Designing a nanobody against a gamma-butyrobetaine hydroxylase-like N-terminal domain-containing protein

The target sequence, possibly one domain of the protein: MLSNDLASAGVSAMPSPPKLRQLERRETDMVLRWKDDSEHTLTYVEMRYWCPCANCKPRREVASRAKALRDEIDRLRNEKPKAENVGGYGIRFTFNSGCNSGIWSTDRLHAIATGSPEPDSL

The starting nanobody: DVQLVESGGGLVHPGGSLRLSCAASGRSISRYVVGWFRQAPGKDREFVAAITYLFGNTYYADSVQGRFTISRDNDKNSVYLQMNSLKPEDTAVYYCAARRGSGISIYPEYYDYWGRGTQVTVSS

This is the structural model for those sequences.
Amino acid sequence: MLSNDLASAGVSAMPSPPKLRQLERRETDMVLRWKDDSEHTLTYVEMRYWCPCANCKPRREVASRAKALRDEIDRLRNEKPKAENVGGYGIRFTFNSGCNSGIWSTDRLHAIATGSPEPDSL
Amino acid sequence: DVQLVESGGGLVHPGGSLRLSCAASGRSISRYVVGWFRQAPGKDREFVAAITYLFGNTYYADSVQGRFTISRDNDKNSVYLQMNSLKPEDTAVYYCAARRGSGISIYPEYYDYWGRGTQVTVSS
């Protein structure tokens, strides 16, 4: 490329995550519908793996611990979590068979659905 | 980057079966949701099936539920689509696609890597 454009050093701007329009909770997964009209489906076991709480986050940071966490979640019967709004800025999901102390921002849900919410630990 | 190559397409009579393979190279697909899409002549590319990487959960379009089965084999860096009870309306080019993220999407624009496709024709 032989561009003399002063903007040639720029990279594409990362768009802000869209705002959540609707969260439809089904028996084994939930559908996230965003204000940009995109939609994604997350199973509850995948959500459980990405719980943001202080107990779960360190377990994902080492490959062997992450595998153990996945094996534990896979062995447990996952149920539809209870959900409650927390101060207008997050959602608490309570898993009967797992951690119930995580508060989930909608930005985190979007990151889980579309990429990685954390540095690559797998 | 991950490169995807589909194979296994062909001509089959109605009621028959085909198995599509999606072989990945360049990177392991162990961190990617993989989906199958199809495009019939004159139509938009439509979602067929997807499989997640963390727990292998599968999703299907209503039109193929119960007839198609998606599976993955991370050791072979491959994903498969078993297609049974094929109908003329299944005729299309089938594409394998990969995306990062733990969730699936039925929308092609959320998949980052695509194969070139394999033709499936269901005809008498």

Both chains are numbered sequentially, without an antibody numbering scheme. The target site combines a helical face (V45, E46, Y49, W50, R70, I73, D74), a strand running from S38 to T43 with D29 nearby, and a helix end and loop from I112 to S116. The binder's CDR2 starts against the helical face and the strand, while CDR3 reaches the strand and the helix end.

Every structure and every change in binding here is computed, not measured. Each design adds mutations to the baseline, the best design so far. Mutated residues always belong to the binder.

Is the R31H+Y59N+R99Y+R100H variant a stronger binder?

Result: No, it is predicted to be far weaker, and no reliable complex emerges. R31 and R100 both form salt bridges with target D120 at the start, R99 hydrogen-bonds to the A113 backbone, and Y59 rests on T41 and T43. Histidine is a poor substitute in a salt bridge, but no single mutation can be blamed.

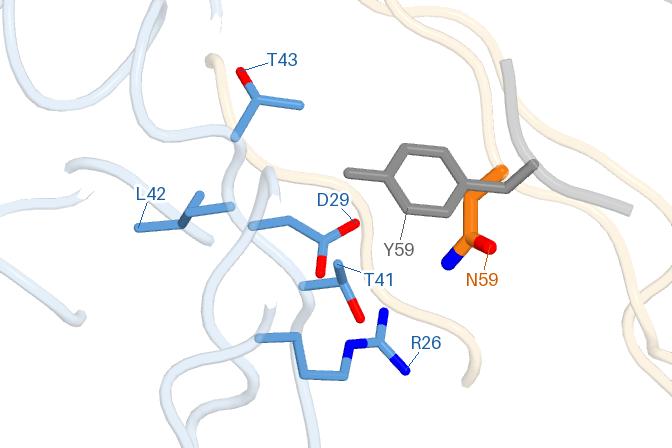
Y59N beside target D29, T41 and T43, with the old side chain gray, the new one orange and target residues blue. Each close-up shows one of several predicted models, with close polar atoms joined by dashes; some don't hold up in repeat predictions, and the text doesn't count them.

Would you expect Y53F to help this binder engage the target?

Result: Yes, it should help according to the prediction, and it becomes the baseline. The tyrosine only grazes target W50 and L122, and the phenylalanine makes no lasting contact. The hydroxyl appears dispensable, though the contacts do not explain the gain.

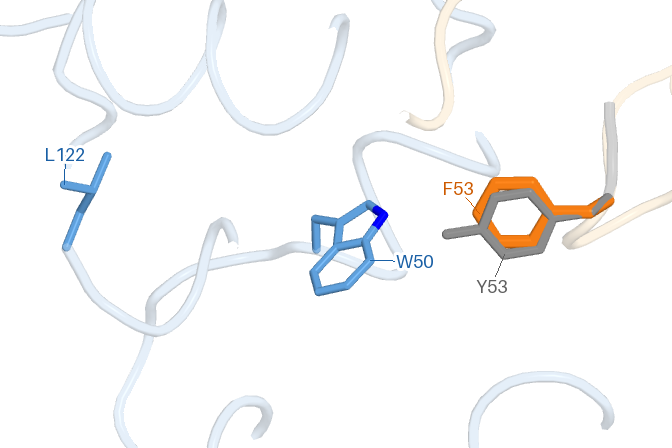
Y53F with target W50 and L122.

Good or bad for binding: G101R+S105N+Y107F+Y110H?

Result: Very bad in the prediction, with no dependable pose. In the baseline's CDR3, G101 skims target residues I112 to G115, S105 brushes E39, and the two tyrosines lean on E39 and S38. Arginine may be too bulky where a glycine lies so near the target.

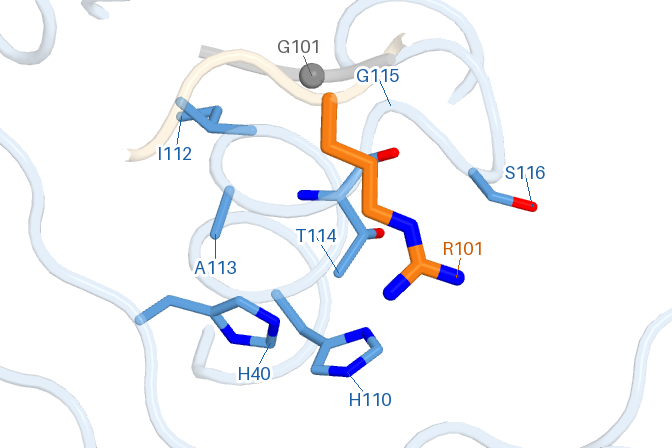
G101R with target H40 and I112 to S116.

Does F55E+R99N+S102D+G103R tend to improve or spoil binding?

Result: It is predicted to spoil it severely, and the binder cannot be placed with confidence. F55 normally nestles among target V45, E46, Y49, R70, I73 and D74, so glutamate puts a charge beside nonpolar and acidic groups. The other mutations alter residues that hydrogen-bond to target W50 and the backbone of I112 and A113.

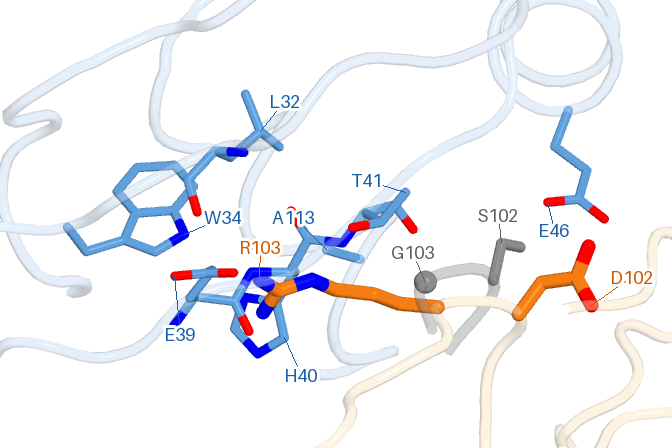
G103R and S102D with target H40, T41, E46 and A113.

Does L54R+N57E+Y59W+Y107Q make a stronger binder?

Result: No, the modelled binding is much weaker. R54 gains a salt bridge with target E46 but gives up leucine's contact with W50, and Q107 bonds to the E39 backbone. E57 and W59 lose their predecessors' hydrogen bonds to T43 and D29. The pose shifts, and binder T52 lets go of E46. A new salt bridge need not repay the disturbance around it.

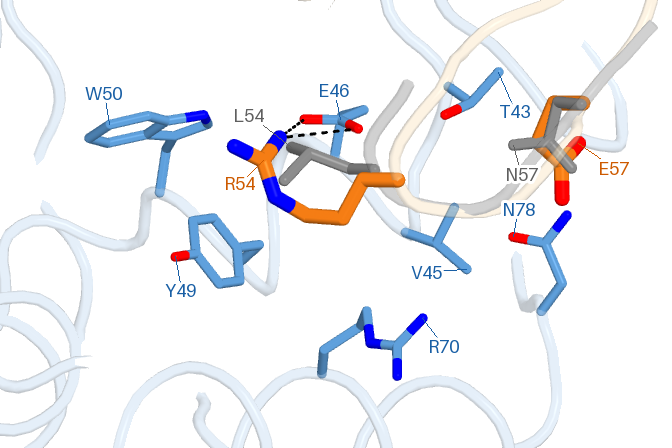
L54R and N57E with target T43, E46, Y49, W50 and R70.

Should F55R+R100L help the binder engage?

Result: No, it is expected to hinder engagement greatly, and no convincing pose is found. In this baseline R100 only skirts target A113 to G115, whereas F55 sits snugly against the helices. Losing that ring is the likelier cause, although the mutations are not tested apart.

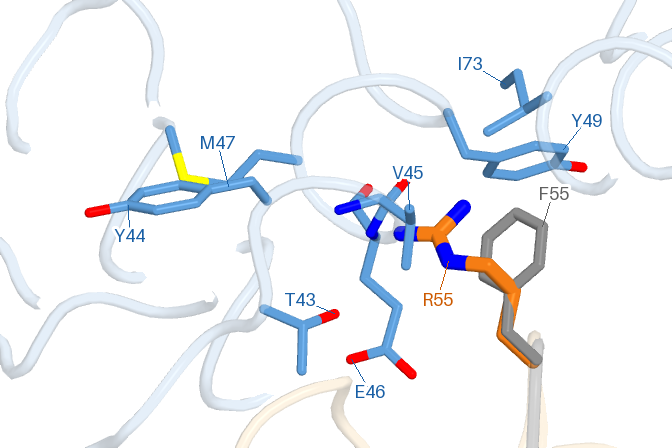
F55R with target V45, E46, Y49 and I73.

Is F53K+Y110D good or bad for binding?

Result: Good, by prediction, and both mutations join the baseline. K53 just reaches target E46, and D110 trades the tyrosine's contact with S38 for a light touch on H40. Elsewhere, the backbones of binder L54 and F55 now bond to E46, and G101 pairs backbone to backbone with T114. These gains may outweigh the loss of the T52 bond to E46, the N57 bond to T43 and the L54 contact with W50.

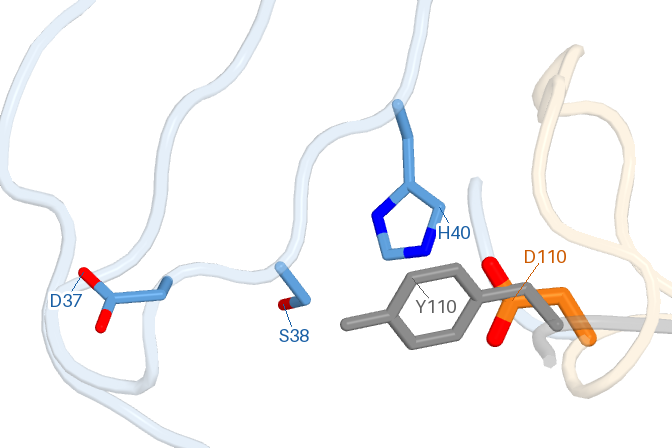
Y110D with target D37, S38 and H40.

Is G56S+Y107K likely to improve or spoil binding?

Result: It seems to do neither in the model, so the baseline stands. Position 56 stays clear of the target. K107 bonds to the backbone of target D37, where the tyrosine now has no regular partner, but binder F55 loses its backbone bond to E46. The changes may offset each other.

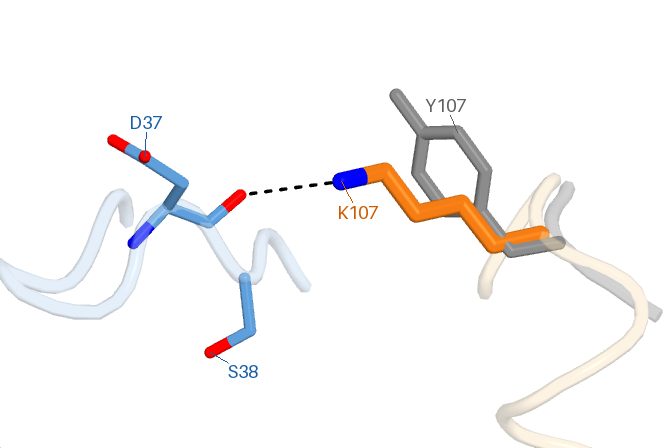
Y107K with target D37 and S38.

Is the G101Q+S105K variant a stronger binder?

Result: No, it is computed to be far weaker. Q101 lies against target T114 without the glycine's backbone bond, and K105 loses the serine's faint contact with E39 and H40. The binder moves, giving K53 a salt bridge with E46 but pulling L54 off E46 and R70. Longer side chains may keep CDR3 from seating properly.

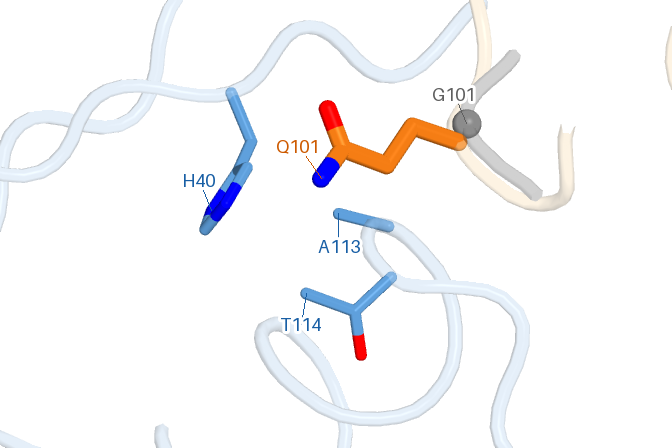
G101Q with target H40, A113 and T114.

Would you expect V33S+N57T+R99L+I106R to help engagement?

Result: Yes, it is predicted to help, and all four mutations are carried forward. L99 replaces arginine's bond to the target A113 backbone with nonpolar contact against T114, and T57 keeps touching T43. Positions 33 and 106 have no steady partner before or after. Binder T52 regains its bond to E46, I104 settles against T41, and S105 bonds to the E39 backbone, while L54 leaves R70 and S102 eases off I112. A closer fit along the strand may explain the gain, but no one mutation earns the credit.

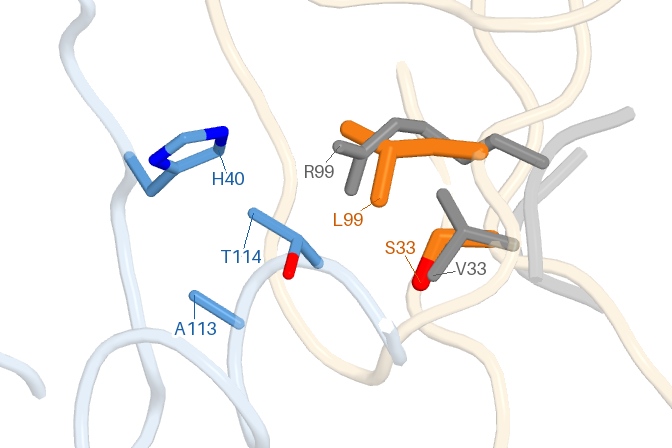
R99L and V33S with target H40, A113 and T114.

Good or bad for binding: G103D?

Result: Very bad, the prediction says. The glycine bonds backbone to backbone with target A113, while the aspartate holds no contact. The pose shifts, lifting binder Y59 from D29 and T41, and L99 from T114. This lone mutation suggests that the loop needs glycine's small size or flexibility here.

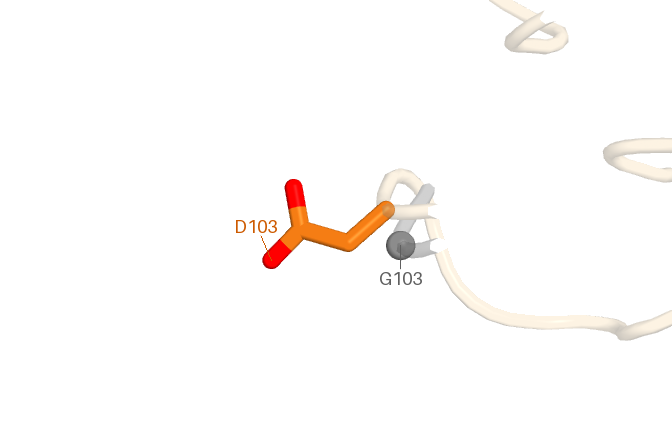
A close-up of G103D.

Does K53H+L99Q+I104Y+D110S tend to improve or spoil binding?

Result: It is predicted to spoil it badly. H53 grazes target E46 as lysine does, and Y104 keeps both contacts with T41. Q99 swaps contact with T114 for a bond to A113, and S110 loses the hold that D110 now has on S38 and the E39 backbone. The bonds from binder G101 to T114 and from S102 to E46 also vanish, suggesting a loosened CDR3.

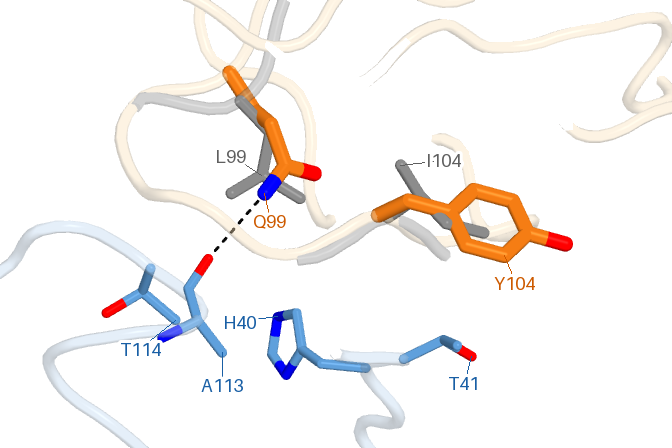
I104Y and L99Q with target H40, T41, A113 and T114.

Does Y59A+I104T make a stronger binder?

Result: No, it is predicted to bind about as well, and the baseline stays. Alanine forfeits the tyrosine's hydrogen bond to target D29 and its contacts with T41 and T43. T104 loses side-chain contact with T41 but keeps the backbone bond. Neither large side chain seems essential, however well connected it looks.

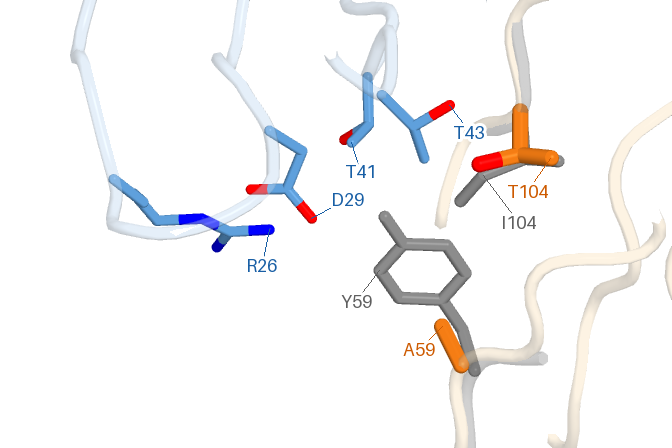
I104T and Y59A with target D29, T41 and T43.

Should R100K help the binder engage?

Result: No, modelled engagement seems unaffected, and the mutation is not kept. Arginine brushes target T114 to S116, while lysine keeps the charge and hydrogen-bonds to S116. A bond at the rim probably gains little over bonding to water.

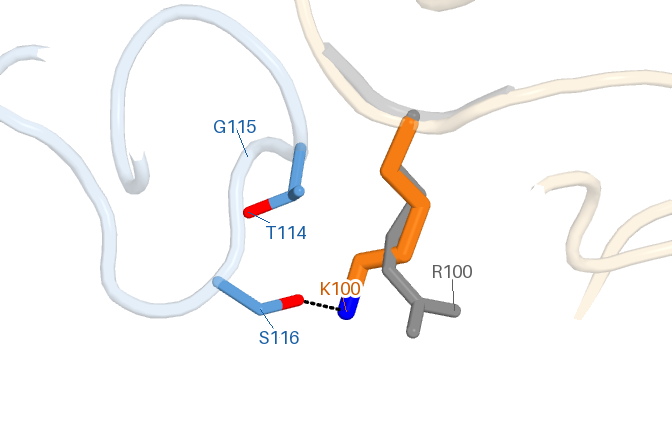
R100K with target T114, G115 and S116.

Is T57N+Y59T+R100T+G101Q good or bad for binding?

Result: Very bad by prediction, with no trustworthy complex. T57 and Y59 ordinarily meet target T43, and R100 lies lightly along the loop. Since asparagine at 57 served in earlier baselines and Y59 can be trimmed, suspicion falls on replacing G101, whose backbone bonds to T114.

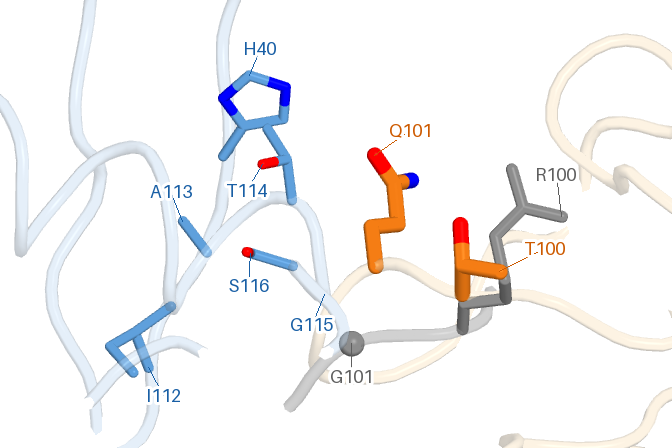
G101Q and R100T with target I112 to S116.

Is F55W+G103E likely to improve or spoil binding?

Result: It is expected to spoil it severely, leaving the pose unresolved. Tryptophan stays aromatic but may be too large for the space F55 fills by target Y49 and I73. Glutamate replaces the glycine bonded to A113 and, given G103D, could explain the drop alone.

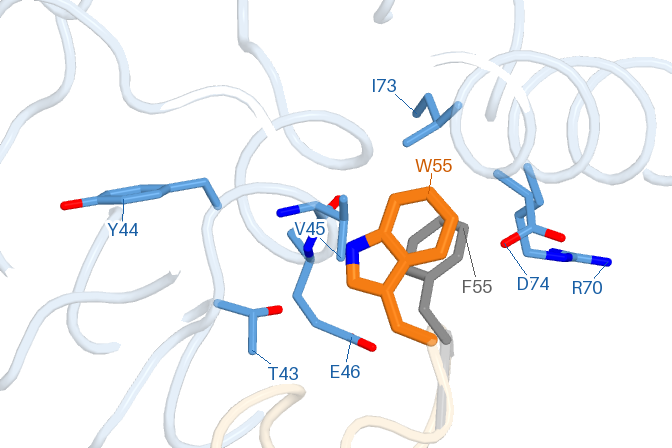
F55W with target V45, E46, R70 and I73.

Is the K53R+T57I+G101N+S102I variant a stronger binder?

Result: No, its predicted binding is far weaker. R53 only grazes target E46 and W50, and I57 still meets T43. N101 bonds to A113 instead of T114. I102 presses against E46, W50 and I112 but loses serine's hydrogen bonds to E46, W50 and the A113 backbone. Bulk seems a poor exchange for those bonds, though another glycine is lost too.

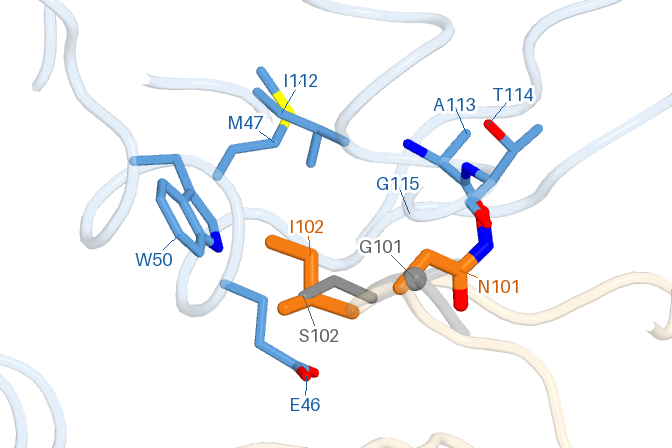
S102I and G101N with target E46, W50, I112, A113 and T114.

Would you expect S105R to help engagement?

Result: No, it is predicted to hinder it. Arginine lies against target H40 in place of serine's bond to the E39 backbone. Binder L99 and I104 lose side-chain contact with T114 and T41, and S102 loses its bond to W50, so the long side chain probably unsettles the loop.

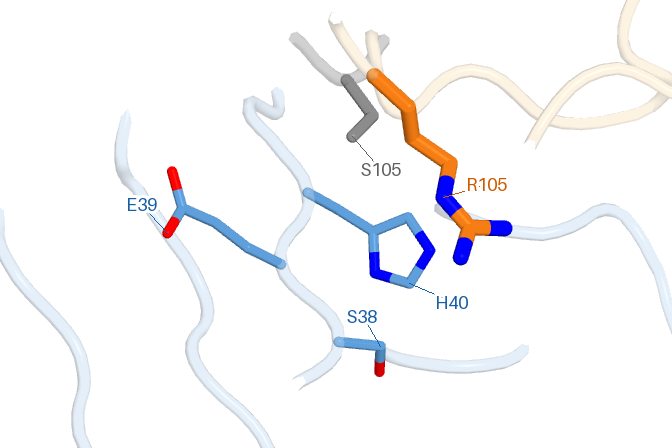
S105R with target S38, E39 and H40.

The best design overall carries V33S+Y53K+N57T+R99L+I106R+Y110D. It is predicted to bind far better than the start, with a confidently modelled interface.

Its sequence is: DVQLVESGGGLVHPGGSLRLSCAASGRSISRYSVGWFRQAPGKDREFVAAITKLFGTTYYADSVQGRFTISRDNDKNSVYLQMNSLKPEDTAVYYCAALRGSGISRYPEDYDYWGRGTQVTVSS

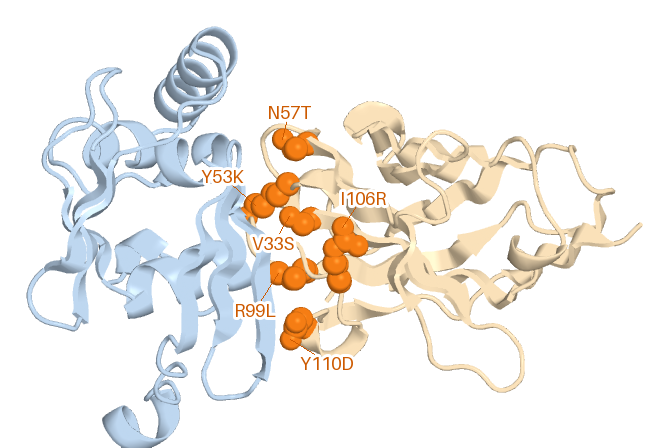
The final complex, with the target pale blue, the binder pale orange and side chains that differ from the start as orange spheres.

What, then, does this target want? On the helical face, the predictions favor leucine at binder position 54 and phenylalanine at 55, with target E46 hydrogen-bonded by their backbones and by T52 and S102. Every design replacing L54 or F55 fares much worse, though always with other mutations present.

In CDR3 they favor small residues that let the backbone meet the target: glycines at 101 and 103 against T114 and A113, serine at 102 for E46 and W50, and serine at 105 for the E39 backbone. Position 104 bonds to T41 through its backbone and accepts isoleucine or threonine. K53, T57, L99 and D110 accompany predicted gains, although none is tested alone, while positions 56, 59, 100 and 107 tolerate some change.

Above all, the predictions argue against adding bulk or charge at 101 to 103 and at 105, and against pursuing a salt bridge with E46 at the expense of the surrounding fit.